Scientist: Which surface does this nanobody cover on the archaeal addiction module toxin RelE?

Target sequence: MRNYEIKPYLKEILSKLSKKDKLMYERVLNKIEEIININDIEHYKNLRYDLKNKKRVHLGHFVLVFTYNKEVDAISFVDFGHHDEVYERDK

Starting binder: EVQLVESGGGLVQPGGSLRLSCAASGFIFLLYPMSWVRQAPGKGLEWIGEIDIDGNTYYNPSLKSLVTISRDNSKNTLYLQMNSLRAEDTATYYCTAGGGFGPLGGLNAKYWGQGTTVTVSS

This is the structural model for those sequences.
């Protein structure tokens, strides 16, 4: 299991989601666990790259955003939300 | 592999106190709501309470004054403090992870420990 952190912004989103939409919360947890256990994080099939070294994984119309620090082999999970809103926040 | 391992059970006198621990591994502990559930001999499952990922606690109203649930995310450990123990508190105590919110959620949890037995007796 790769080293990881959950940034405070995302933790707040996940806390609300865990109470309001348990099925989506379970999907997000499963995806996070998949990502931290994948051997080749740079070739992960569902990843998208953007201009700020962020990687993205779609869960339907929603996107989970993380960064990968190759020097310490660690993942930071940074954002989750509807893809339109997440892309707007990253501009 | 997910594991939940309860410990700290044993024999305690009426009026005594006991702290149970649940060591977790194989999943992202800090993101799972956690619960305690007990089963007295010959009885059904009874939800004790839960702790969410922010550390907010919710208790069975009949047990609220007797129990305290806490978690230490740095040690992947869930705790149950029990005070003023009575003979009717004799039970096997389980920790659970990944259930929905509330009593039905805790009883329908995704992951269960093996349980630790508490006996309250003179």
């Amino acid at each position: 299991m790769r080293n990881y952190e959950i940034k405070p912004y995302l933790k707040e989103i996940l806390s609300k989601l865990s109470k309001k939409d348990k099925l989506m919360y379970e999907r997000v947890l499963n995806k996070i666990e998949e990502i931290i256990n994948i051997n080749d994080i740079e070739h992960y099939k569902n990843l998208r790259y953007d201009l700020k070294n962020k990687k993205r994984v779609h869960l339907g119309h929603f996107v989970l955003v993380f960064t990968y620090n190759k020097e310490v082999d660690a993942i930071s999970f940074v954002d989750f939300g509807h893809h339109d809103e997440v892309y707007e926040r990253d501009k | 592999e997910v594991q939940l391992v309860e410990s700290g059970g044993g024999l305690v006198q009426p009026g005594g106190s006991l702290r149970l621990s649940c060591a977790a591994s194989g999943f992202i502990f800090l993101l799972y709501p956690m619960s305690w559930v007990r089963q007295a001999p010959g009885k059904g499952l009874e939800w004790i309470g839960e702790i969410d990922i922010d550390g907010n606690t919710y208790y069975n109203p009949s047990l609220k004054s007797l129990v305290t649930i806490s978690r230490d995310n740095s040690k992947n450990t869930l705790y149950l403090q029990m005070n003023s123990l009575r003979a009717e508190d004799t039970a096997t105590y389980y920790c659970t992870a990944g259930g929905g919110f509330g009593p039905l959620g805790g009883l329908n949890a995704k992951y269960w420990g093996q349980g630790t037995t508490v006996t309250v007796s003179s």

Colleague: A largely helical face and a neighbouring strand, mixing hydrophobic and charged side chains. Numbering runs sequentially along each chain, with no antibody scheme. The structures and outcomes are all computed, so experiments might show something different.

Scientist: Does L31->V in the binder weaken binding?

Colleague: Yes, the prediction is far weaker binding. In CDR1, L31 rests against target I6, L14 and L29, and its backbone hydrogen-bonds to target Y25. Valine yields no reliable pose; it may be too short to fill that hydrophobic patch.

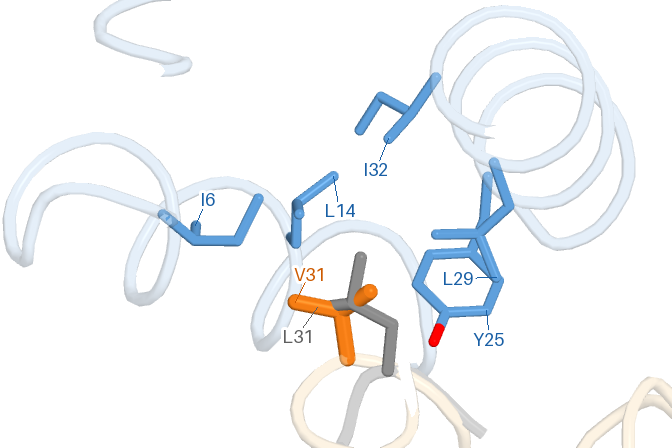
L31->V, old side chain gray and new orange, with target I6, L14, Y25 and L29 in blue. Here and below, any dashes link polar atoms that lie close in one sampled model; some don't hold up in repeat predictions, and the text doesn't count them.

Scientist: Might L31->M be expected to bind more poorly?

Colleague: Yes, much poorer binding is expected, and the binder's placement becomes uncertain. Methionine is hydrophobic and long enough, which suggests that leucine's branched shape matters too.

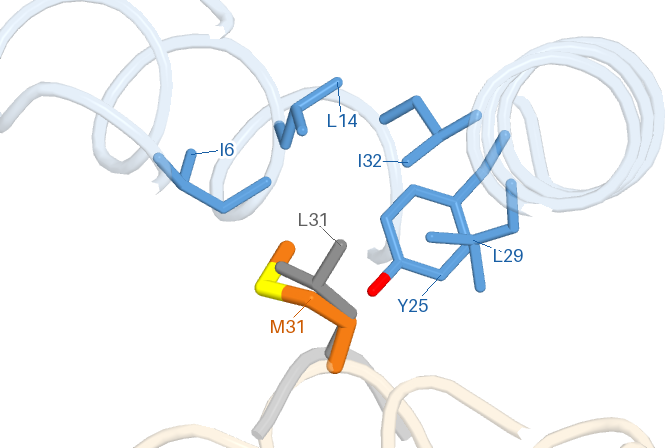
L31->M beside target I6, L14, Y25 and L29.

Scientist: Does I53->S + D54->L enhance binding?

Colleague: No, it greatly reduces predicted binding. In CDR2, I53 touches target S15 and makes a backbone hydrogen bond to target K11, while D54 hydrogen-bonds to S15. No clear pose remains. Serine offers less packing surface and leucine's side chain cannot hydrogen-bond, so either could be responsible.

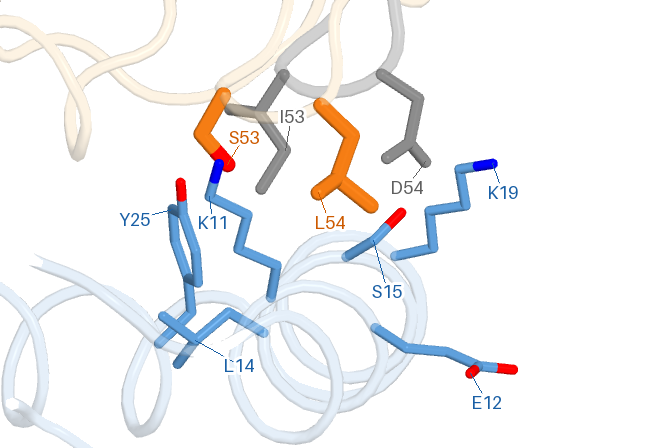
I53->S + D54->L near target K11, S15, K19 and Y25.

Scientist: Suppose L31->D + K110->Y were present. Would this be a poorer binder?

Colleague: Yes, a far poorer one in the model, without a settled pose. Aspartate brings charge to the hydrophobic patch, while K110 in CDR3 only grazes target N30 beforehand. That points toward position 31, though the pair cannot establish it.

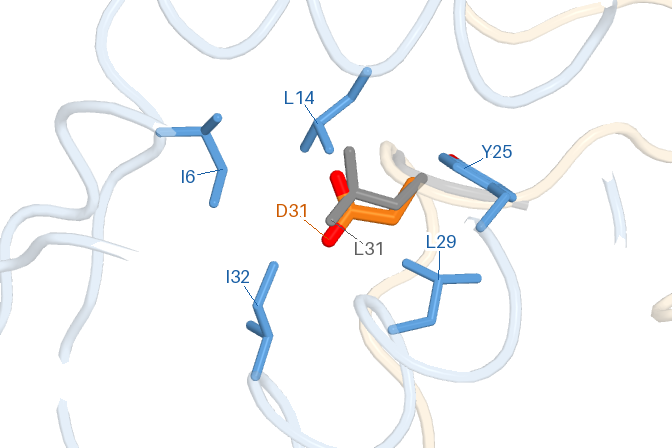
L31->D, laid onto the earlier pose, with target I6, L14 and L29.

Scientist: How does I53->Q + D54->E fare against the best design so far?

Colleague: It is predicted to fare far worse, with no dependable placement. Glutamate keeps the charge but may overshoot target S15, and glutamine replaces a hydrophobic contact with a polar group.

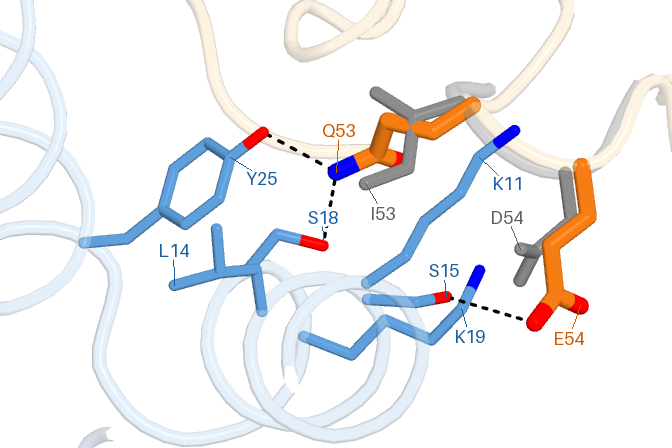
I53->Q + D54->E near target K11, S15, S18 and K19.

Scientist: Does F27->Y + I53->T weaken binding?

Colleague: Yes, modelled binding drops sharply. Binder F27 only brushes target E33 to begin with, and the variant's contacts are uncertain. Each edit adds a hydroxyl to a nonpolar position, and threonine may offer target S15 less surface.

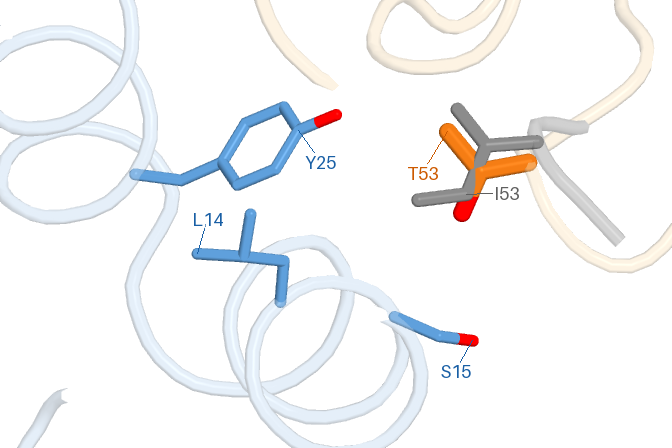
I53->T beside target L14, S15 and Y25.

Scientist: Might F27->W + Y58->F bind more poorly?

Colleague: Yes, far poorer binding is expected, with no convincing pose. F27 is peripheral and binder Y58 has no lasting target contact, so the contacts don't explain this loss.

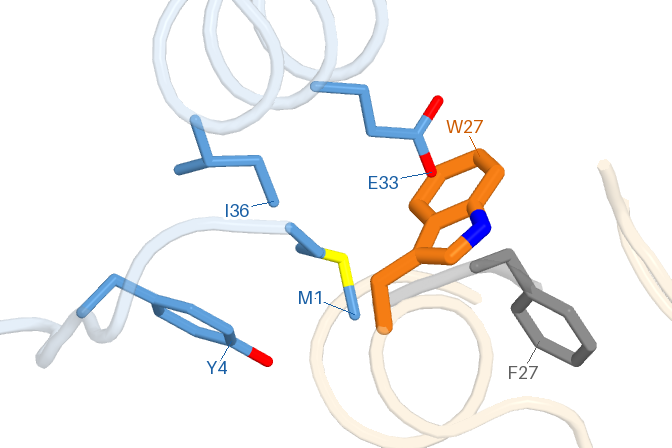
F27->W, laid onto the earlier pose, with target M1, Y4, E33 and I36.

Scientist: Does L31->D alone enhance binding?

Colleague: No, computed binding falls steeply and the pose is unresolved, even without K110->Y. Burying a carboxylate against target I6, L14 and L29 is probably costly, since it must shed water without gaining a charged partner.

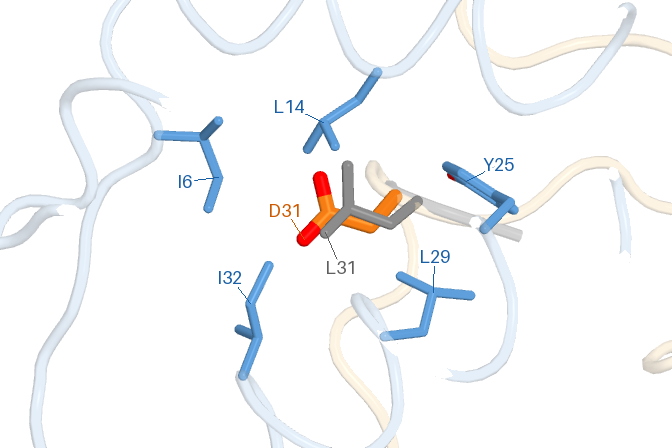
L31->D, overlaid on the earlier pose, near target I6, L14, Y25 and L29.

Scientist: Suppose the binder carried Y32->L + Y58->R. Would it be poorer?

Colleague: Yes, it is predicted to be poorer. Binder Y32 lies against target L29 and E33 and hydrogen-bonds to E33, which leucine's side chain cannot do. With no trustworthy pose, arginine's share is unknown.

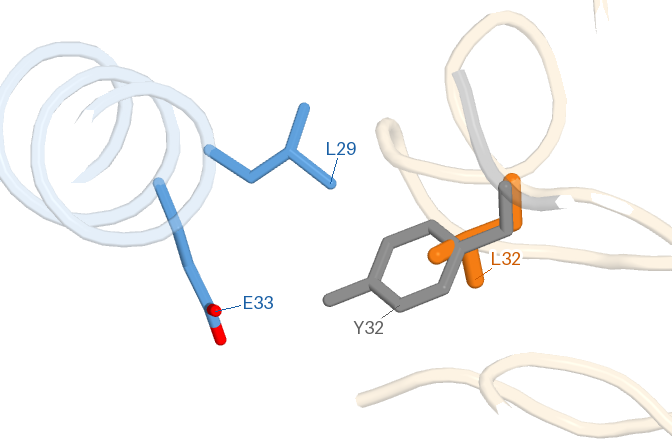
Y32->L beside target L29 and E33.

Scientist: Briefly, how does D54->H + F101->W compare?

Colleague: Far worse, by prediction, and its placement is unclear. Histidine removes a negative charge near target lysines and may disturb the bond to S15. F101 in CDR3 only skims target K22, but tryptophan's bulk could also contribute.

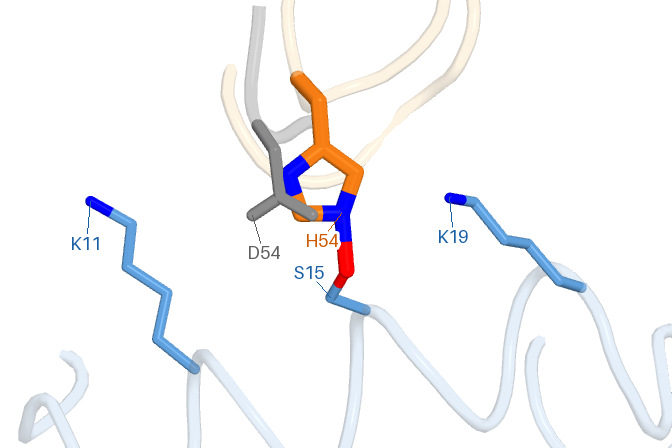
D54->H near target K11, S15 and K19.

Scientist: Does L31->W + D52->Q weaken binding?

Colleague: Yes, severely in the model, leaving no reliable pose. Tryptophan may overfill leucine's site, while neutral glutamine cannot keep binder D52's salt bridge to target K19.

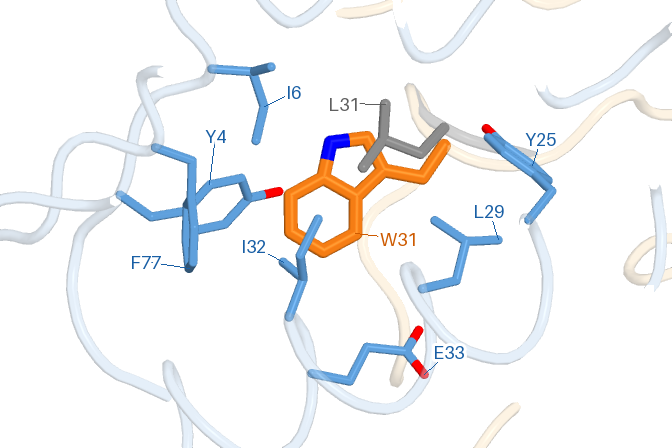
L31->W, laid onto the earlier pose, with target I6, Y25, L29 and F77.

Scientist: Might I28->H + L30->K be expected to bind more poorly?

Colleague: Yes, much poorer binding is expected. Binder I28 nestles among target Y4, I32, E33 and I36, its backbone bonding to E33, while L30 lightly touches target Y4, I6 and K11. The new contacts are undetermined, but large polar side chains may suit this mostly hydrophobic surface badly.

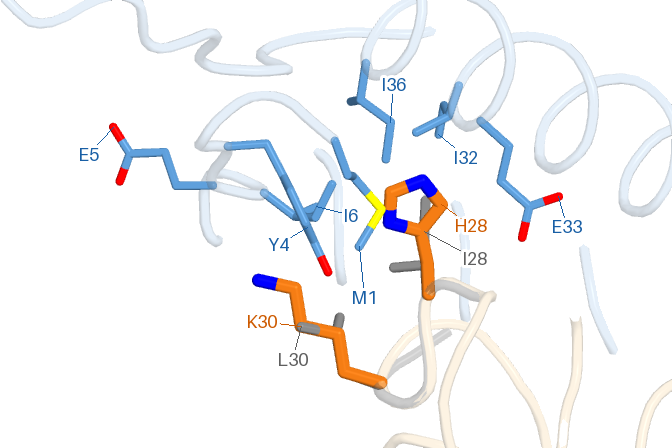
I28->H + L30->K, overlaid on the earlier pose, near target Y4, I6, I32, E33 and I36.

Scientist: Does G106->D enhance binding?

Colleague: Yes, it enhances predicted binding and replaces the start as the best design so far. Neither residue at this CDR3 position contacts the target steadily, and the binder loses D52's salt bridge to target K19 and I53's backbone bond to target K11. The contacts leave the gain unexplained.

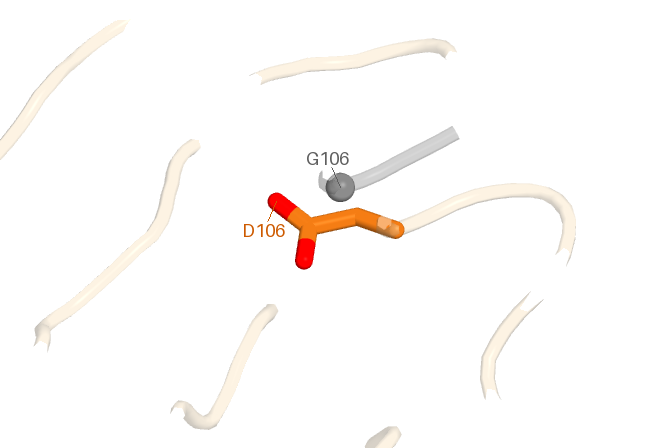
G106->D, with no target residue close enough to draw.

Scientist: Suppose F27->R were added. Would the binder become poorer?

Colleague: Yes, far poorer by prediction, so the edit is dropped. Here F27 grazes target M1, Y4 and E33; arginine gives no clear pose. Perhaps phenylalanine supports the shape of CDR1, since such light contacts hardly explain the loss.

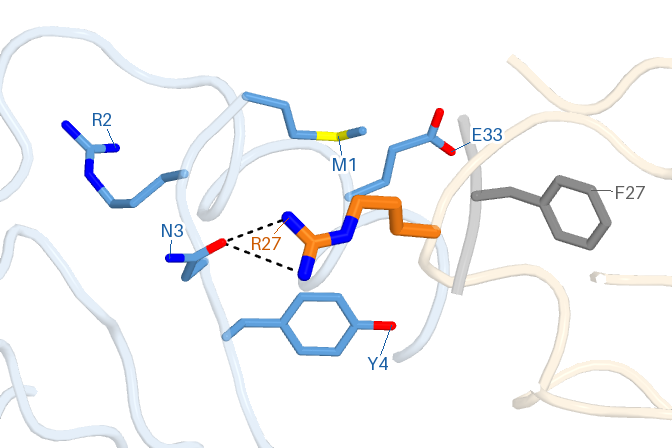
F27->R near target M1, R2, Y4 and E33.

Scientist: How does I28->T + F101->K fare against the best design so far?

Colleague: It is predicted to fare far better, and both edits carry forward. T28 gives up target I32 and I36 but still meets Y4 and E33, hydrogen-bonding to E33 through backbone and side chain. At binder position 101, packing against target K22 gives way to glancing contacts with S18, K19 and K22. Binder L30 now packs against target Y4, and I53 regains its backbone bond to target K11. Neither edit can be credited alone.

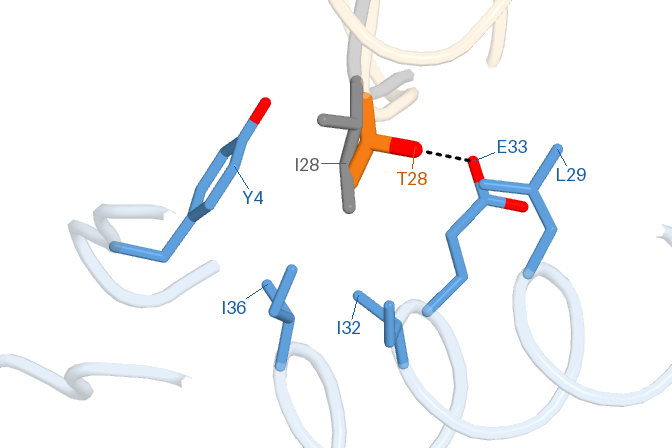
I28->T beside target Y4, I32, E33 and I36.

Scientist: Does T28->V + N56->D weaken binding?

Colleague: No, it strengthens predicted binding, and both edits stay. V28 keeps the packing with target Y4 and E33 and the backbone bond, but loses the side-chain hydrogen bond; binder L30 also loses its packing with Y4. In CDR2, N56 has no steady contact, whereas D56 just reaches target K19. Charge attraction may help, though the two effects aren't separated.

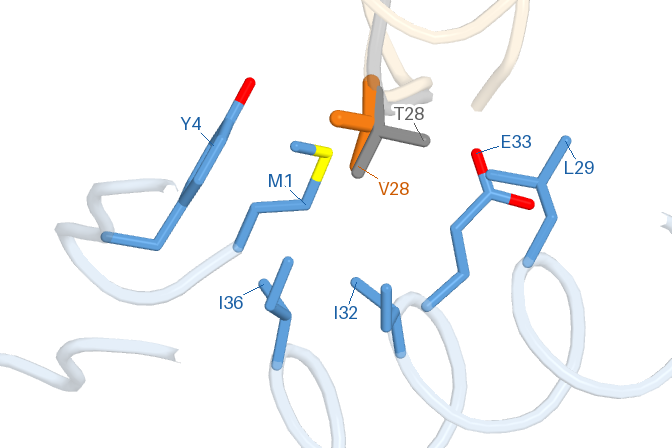
T28->V beside target Y4, I32, E33 and I36.

Scientist: Which design is best overall?

Colleague: The one carrying I28->V + N56->D + F101->K + G106->D, predicted to bind far better than the start, with a confidently modelled interface.

Its sequence: EVQLVESGGGLVQPGGSLRLSCAASGFVFLLYPMSWVRQAPGKGLEWIGEIDIDGDTYYNPSLKSLVTISRDNSKNTLYLQMNSLRAEDTATYYCTAGGGKGPLGDLNAKYWGQGTTVTVSS

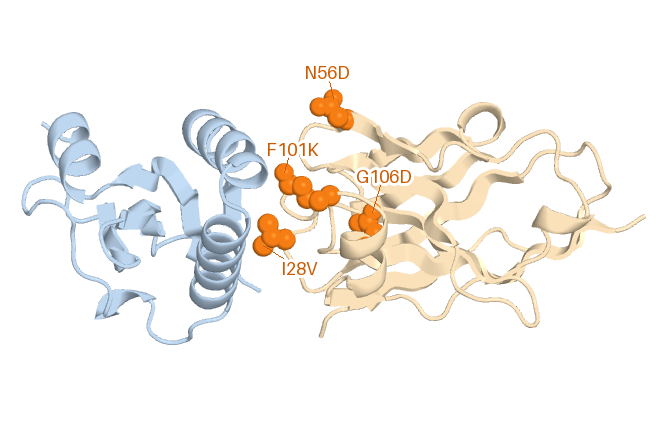
The final complex, target pale blue and binder pale orange, with side chains that differ from the start as orange spheres.

Scientist: What does this target want from a binder?

Colleague: The predictions favor a hydrophobic CDR1: L31 against target I6, K11, L14 and L29, L30 against I6 and K11, and Y32 spanning L29 and E33 with a hydrogen bond to the latter. A compact, branched residue at binder position 28 suits target Y4 and E33.

In CDR2, they favor hydrophobic I53 against target S15 and Y25, and acidic D54, which in the final model hydrogen-bonds to S15 and forms salt bridges with target K11 and K19. Binder K110 adds a hydrogen bond to target N30.

They argue most directly against changing L31's size, shape or charge, or putting arginine at position 27. Replacing Y32, I53 or D54 also looks unfavorable, although that evidence comes only from paired edits.